The surface this nanobody covers on Fusobacterium SepF, a cell division protein, is made mostly of beta strands, with loops and a little helix alongside. The structures and binding effects described here are a prediction model's presumably sensible guesses, and none has been measured.

Target sequence: MEKETSIVFLKPKRFEDCDDCVRYVAEDKIVNVNLKDLKEKDARRLYDYVHGAVYVKQAKLIDIGENIFCCVPKNINSEVKYNQGNTSKSNEEEEIIPFAK

Starting nanobody: EVQLLESGGGLVQPGGSLRLSCAASGFTIGGYVMSWVRQAPGKGPEWVSGIFFNGSFIYYARSVKGRFTISRDNSKNTLYLQMNSLRAEDTAVYYCARIEVSFGQEISPGNLAYRGQGTLVTVSS

Numbering runs sequentially along each chain and follows no antibody scheme. At the start, the binder's CDR3 makes backbone hydrogen bonds with target Ile7 and Phe9, while CDR2 and the adjoining framework do the same with target Asn77, Glu79 and Lys81. Several nonpolar binder side chains gather around target Phe9. All substitutions below are in the binder.

## Design 1: Ile58Arg and Phe103Arg

The variant assessed here carries Ile58Arg and Phe103Arg, and its predicted binding is weaker than that of the starting nanobody, which remains the running best. Beforehand, Ile58 in CDR2 shares a backbone hydrogen bond with target Glu79, and Phe103 in CDR3 lies against target Phe9, Leu10 and Lys11. The variant cannot be placed reliably on the target, so we cannot say what the arginines do or which is responsible.

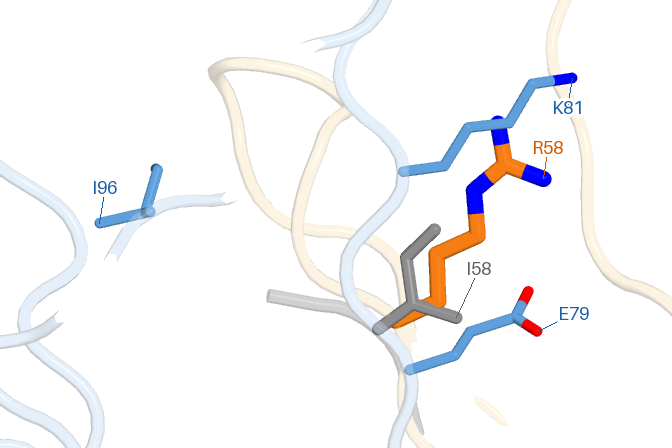
Ile58Arg near target Glu79, Lys81 and Ile96, with the old side chain gray, the new one orange and target residues blue. The close-ups each come from a single predicted structure, whose polar contacts are dashed; some don't hold up in repeat predictions, and the text doesn't count them.

## Design 2: Phe57Leu

If we introduce Phe57Leu, we see tighter predicted binding, and this becomes the running best. In CDR2, Phe57 reaches target Ile64, Cys70, Val72 and Ser78, whereas leucine keeps only Cys70. Losing contacts does not explain a gain, though a smaller, more flexible nonpolar side chain may sit more comfortably against these strands.

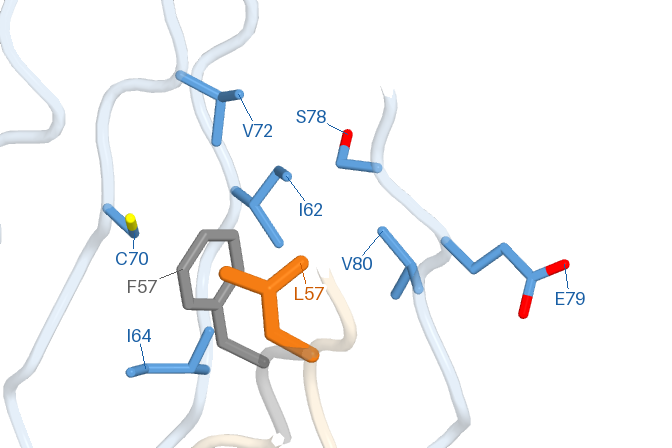
Phe57Leu among target Ile62, Ile64, Cys70, Val72 and Ser78.

## Design 3: Val101Tyr and Phe103Ile

Val101Tyr with Phe103Ile weakens modelled binding, so neither is kept. In CDR3, Tyr101 still touches target Phe9, as valine does, but Ile103 lets go of it and retains just Leu10 and Lys11. Elsewhere, binder Asn54 gains a hydrogen bond to the backbone of target Ile64, and binder Tyr59 leaves target Ile30. The lost aromatic contact at 103 is a plausible cause, but the substitutions cannot be separated.

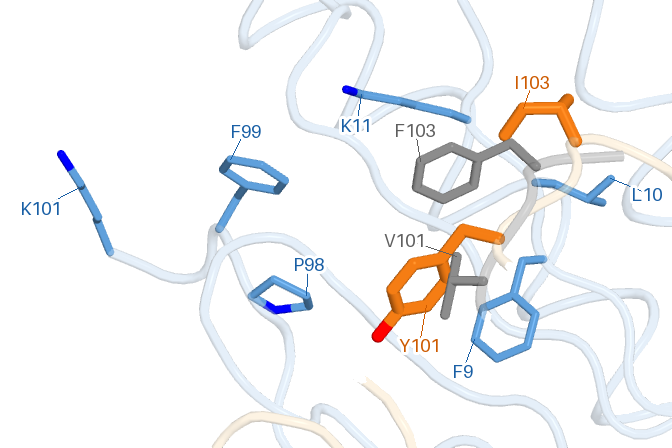
Val101Tyr and Phe103Ile with target Phe9, Leu10, Lys11 and Phe99.

## Design 4: Phe52Tyr and Ile58His

Should Phe52Tyr and Ile58His be made, recognition of the target is expected to improve, and both join the running best. Phe52 in CDR2 rests against target Ile7 and Phe9, while tyrosine instead meets Ile64 and Asn32, hydrogen bonding to the latter. His58 preserves isoleucine's backbone bond to target Glu79 and its contact with Lys81. A hydroxyl suits an asparagine amide among nonpolar neighbours, so tyrosine may be the source of the gain, although histidine could contribute too.

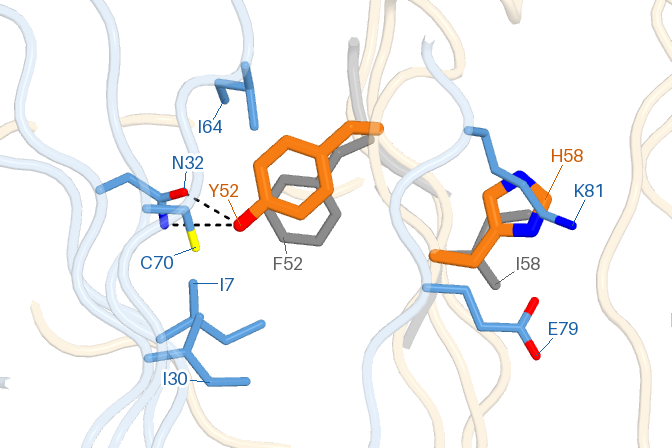
Phe52Tyr and Ile58His with target Ile7, Asn32, Ile64, Glu79 and Lys81.

## Design 5: His58Lys

Here the variant is His58Lys, and its computed binding is on par with that of the running best, so histidine stays. Lysine keeps the backbone bond to target Glu79, which needs no particular side chain and probably accounts for the tolerance, but drops the Lys81 contact. Binder Arg62 picks up target Asn75, while binder Phe53 and Val101 lose their hold on the target's C-terminal tail.

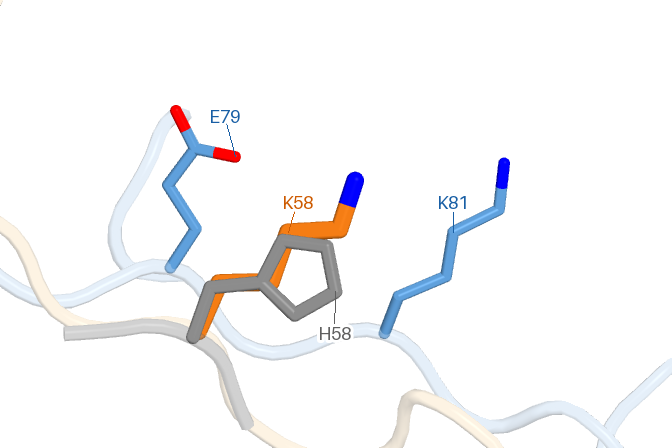
His58Lys beside target Glu79 and Lys81.

## Design 6: Phe53Ile

With Phe53Ile introduced, the prediction is looser binding, and the substitution is set aside. The Phe53 ring in CDR2 spans target Ile64 and the tail residues Ile97 and Phe99, whereas isoleucine finds no lasting partner. Binder Val101 also loses target Phe99, although binder Arg62 gains target Asn75. The shorter, beta-branched side chain seems unable to fill the ring's place.

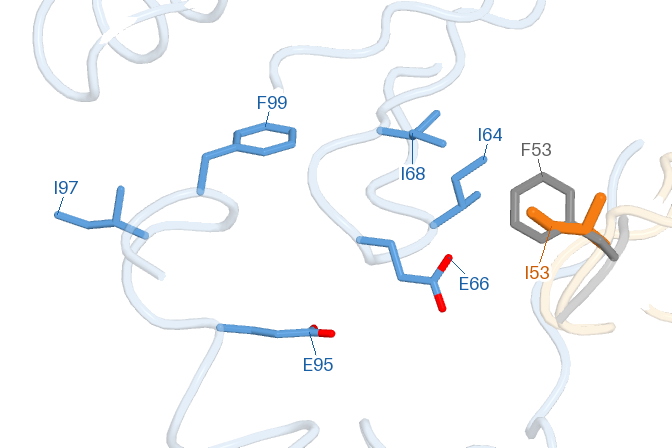
Phe53Ile with target Ile64, Ile68, Ile97 and Phe99.

## Design 7: Tyr32Trp and Gln105Ile

Tyr32Trp with Gln105Ile has essentially no effect on predicted binding, and the running best stands. In CDR1, the larger tryptophan firms up a glancing contact with target Pro98. In CDR3, Gln105 only grazes target Ile7, Val8 and Phe9, and isoleucine grazes the first two. Binder Tyr59 loses target Ile76. Both positions look too peripheral for extra nonpolar surface to matter much.

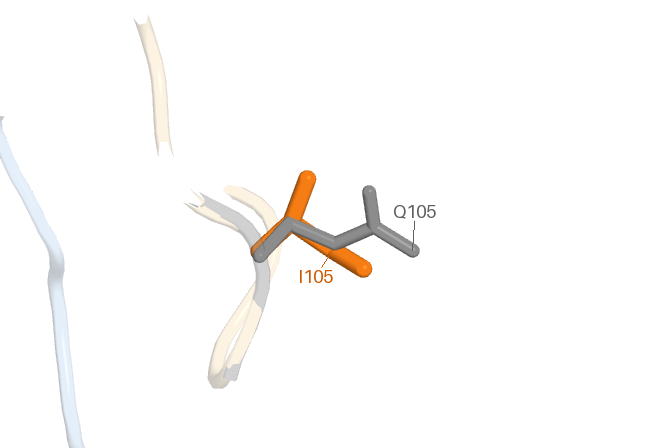
Gln105Ile, with no target residue near enough to be drawn.

## Design 8: Gly30Glu and Phe53Val

Should we make Gly30Glu and Phe53Val, modelled recognition deteriorates, so neither goes forward. Gly30 in CDR1 brushes target Glu95, while glutamate holds no consistent contact. Val53 gives up target Ile64, Ile97 and Phe99, and binder Val101 again loses target Phe99. The resemblance to Phe53Ile suggests valine is the problem, though an acid placed near target Glu95 might also be repelled.

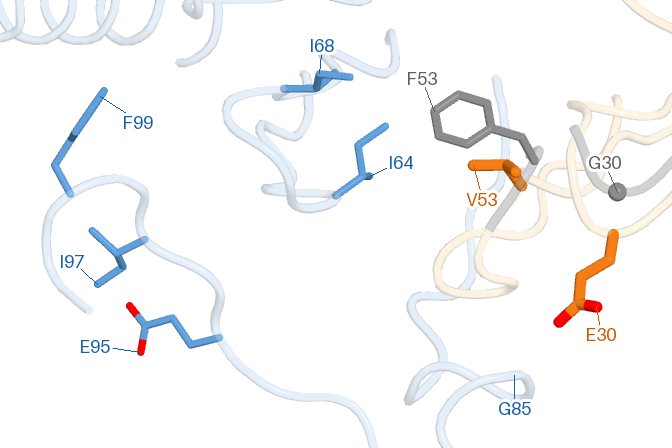
Gly30Glu and Phe53Val with target Ile64, Glu95, Ile97 and Phe99.

## Design 9: Ser56Arg

This time we assess Ser56Arg, whose predicted binding is stronger, making it the new running best. Like serine, arginine at this CDR2 position touches target Ile64 and forms a backbone hydrogen bond with Lys81. Binder Phe53 and Val101 release the target's tail, leaving Phe53 against target Ile64, Glu66 and Ile68. These contacts do not explain the gain. Attraction to nearby target Asp63 is conceivable, but no salt bridge appears.

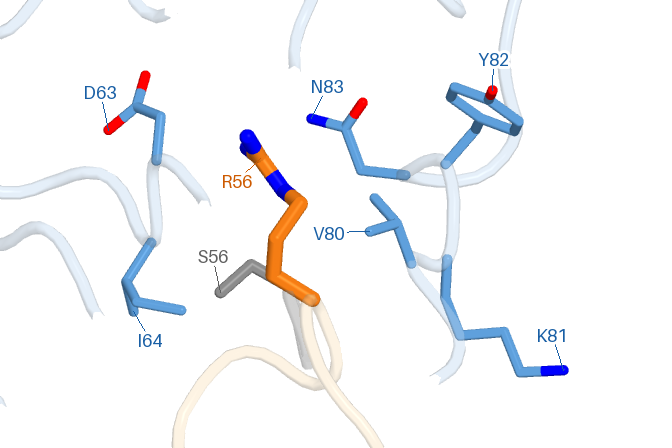
Ser56Arg near target Asp63, Ile64, Lys81 and Asn83.

## Design 10: Phe53Pro

If we put in Phe53Pro, computed binding holds steady, and phenylalanine is retained. Proline trades target Ile64, Glu66 and Ile68 for Ile97 and Phe99, and binder Val33 and Val101 also gain target Phe99. Unlike isoleucine and valine, which were tried before Arg56 was present, proline stays engaged with the target, so its tail contacts may make up for the missing aromatic ring.

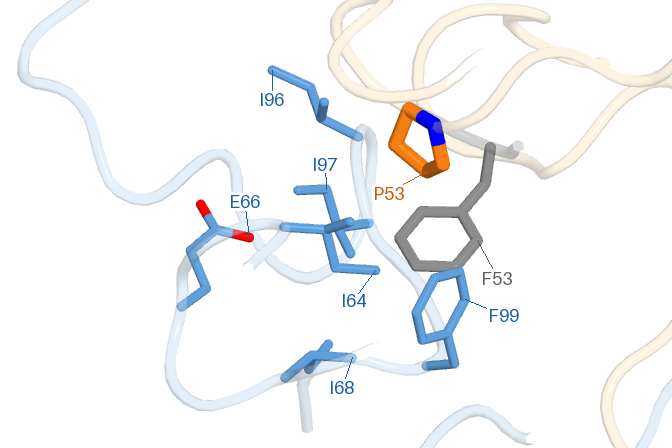
Phe53Pro with target Ile64, Glu66, Ile68, Ile97 and Phe99.

## Design 11: Phe103Asp

Phe103Asp greatly weakens predicted binding and is dropped. Aspartate still touches target Lys11 and adds a hydrogen bond to its backbone, but abandons Phe9 and Leu10. This single substitution isolates position 103. The likely lesson is that a hydrogen bond cannot repay both the lost nonpolar contact and the cost of stripping water from a carboxylate.

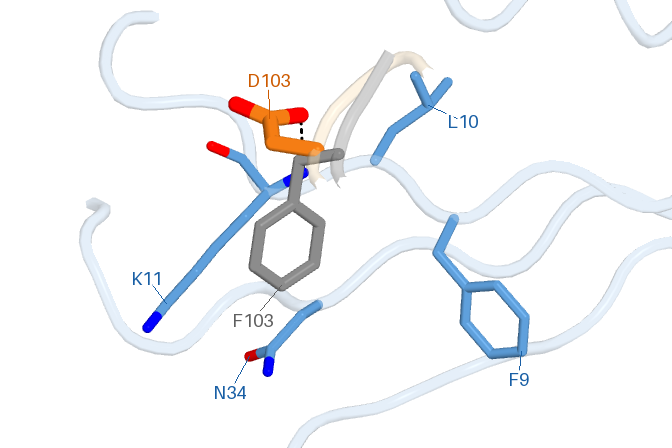
Phe103Asp beside target Phe9, Leu10, Lys11 and Asn34.

## Design 12: His58Lys alongside Arg56

Should His58Lys be made with Arg56 now in place, recognition is expected to continue about unaltered, and the running best is unchanged. The backbone bond to target Glu79 persists, while the side chain moves from target Lys81 to Glu79, which binder Tyr60 no longer touches. Again the backbone seems to matter more than the choice between these side chains.

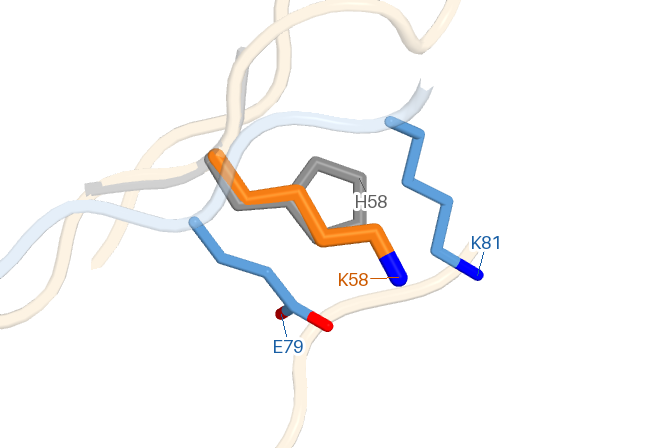
His58Lys with target Glu79 and Lys81.

## Design 13: Gly31Asp and Phe53Pro

For the variant combining Gly31Asp and Phe53Pro, modelled binding is level with that of the running best, so neither is adopted. Asp31 in CDR1 meets target Pro98, where glycine has no stable contact. Pro53 leaves target Ile64, Glu66 and Ile68 for Pro98 and Phe99. Binder Val33 and Tyr52 also reach target Phe99, and the backbone of binder Asn54 bonds to target Glu95. More contact with the tail apparently brings no net benefit.

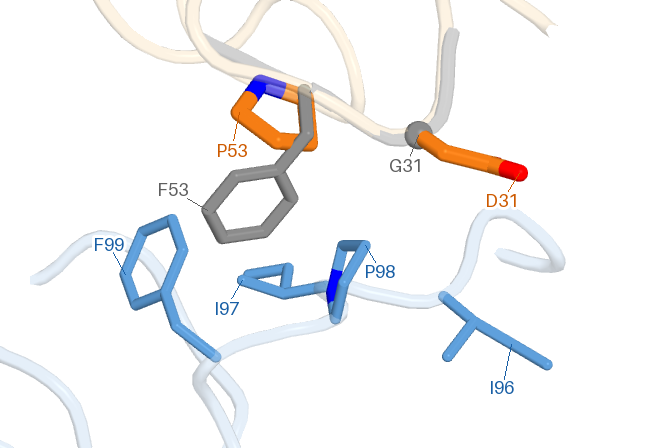
Gly31Asp and Phe53Pro near target Ile96, Ile97, Pro98 and Phe99, with the old binder overlaid on the new pose.

## Design 14: Tyr52Ile and His58Arg

Introducing Tyr52Ile and His58Arg gives much looser predicted binding, and both are discarded. Isoleucine loses tyrosine's hydrogen bond to target Asn32 and only skims Asn32 and Ile64. Arg58 keeps the backbone bond and lies against target Glu79 and Lys81, close to the latter's positive charge. Binder Tyr60 gains a hydrogen bond to target Glu79, and binder Ile107 loses its nonpolar contact with target Ile7. The missing tyrosine, charge repulsion or both could be responsible.

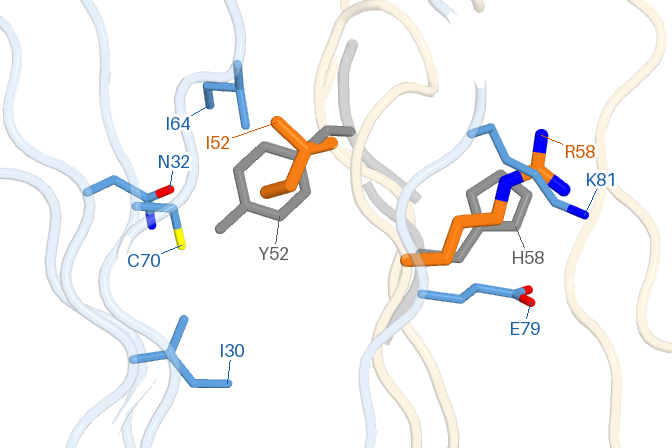
Tyr52Ile and His58Arg with target Asn32, Ile64, Glu79 and Lys81.

## Design 15: Phe53Pro and His58Lys

Phe53Pro with His58Lys leaves computed binding about the same, as each does alone, and the running best stays. Proline again swaps the patch around target Ile64 for Ile97 and Phe99, and binder Val33, Tyr52 and Val101 join it on target Phe99. Lys58 keeps the backbone bond but loses target Lys81. Binder Asn54 loses its bond to target Ile64, and binder Pro109 leaves target Glu4. The gains and losses appear to cancel.

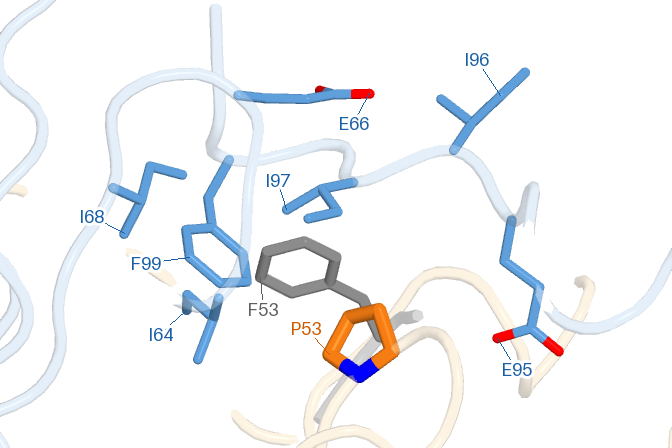
Phe53Pro among target Ile64, Glu66, Ile68, Ile97 and Phe99.

## Design 16: Leu57Phe and Pro109Leu

Should Leu57Phe and Pro109Leu be made, recognition is predicted to deteriorate sharply, so neither is kept. Phe57 adds target Val72 and Ser78 to leucine's Ile62, Ile64 and Cys70. Binder Arg56 gains contact with target Lys81, and binder His58 gains contact and a further hydrogen bond with target Glu79. In CDR3, Leu109 loses proline's contact with target Glu4 and finds no replacement. Design 2 already favors leucine at 57, and removing a rigid proline may loosen CDR3 as well, but their shares are unknown.

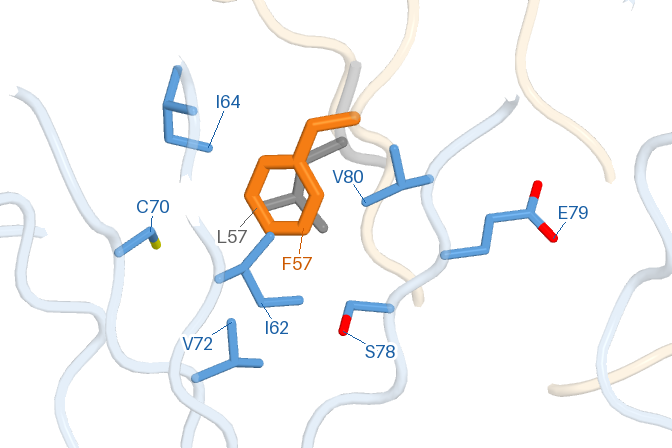
Leu57Phe among target Ile62, Ile64, Cys70, Val72 and Ser78.

## What this target wants

The best design overall is design 9, carrying Phe52Tyr, Ser56Arg, Phe57Leu and Ile58His. Its predicted binding is far better than that of the start, and its interface is modelled with moderate confidence.

Final sequence: EVQLLESGGGLVQPGGSLRLSCAASGFTIGGYVMSWVRQAPGKGPEWVSGIYFNGRLHYYARSVKGRFTISRDNSKNTLYLQMNSLRAEDTAVYYCARIEVSFGQEISPGNLAYRGQGTLVTVSS

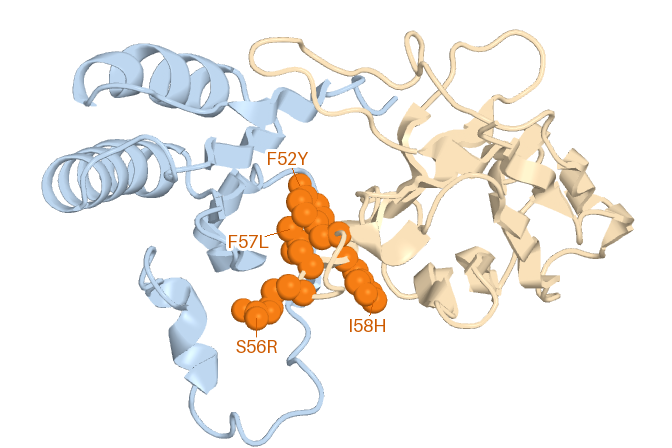
The whole final complex, with the target pale blue, the binder pale orange and side chains that differ from the start shown as orange spheres.

The predictions favor a binder that pairs its backbone with two stretches of the target: binder Gly104 and Ile107 with target Phe9 and Ile7, and binder Arg56, His58 and Tyr60 with target Lys81, Glu79 and Asn77. Around target Phe9 they favor nonpolar side chains, most clearly phenylalanine at binder position 103. Binder Trp47 against target Ile7 and the salt bridge from binder Glu106 to target Lys29 also belong to the interface, though neither is varied.

In CDR2, the predictions prefer arginine to serine at 56 and leucine to phenylalanine at 57. They point to a hydrogen-bonding tyrosine at 52, facing target Asn32, though only through paired substitutions. Position 58 accepts histidine or lysine, and 53 accepts phenylalanine or proline.

The predictions argue against aspartate at 103 and beta-branched residues at 53. Arginine or isoleucine at 103, tyrosine at 101, isoleucine at 52, arginine at 58 and leucine at 109 are suspect, but appear only in pairs. Extra contact with the target's tail earns no predicted advantage, so the favored binder concentrates on fitting the strands.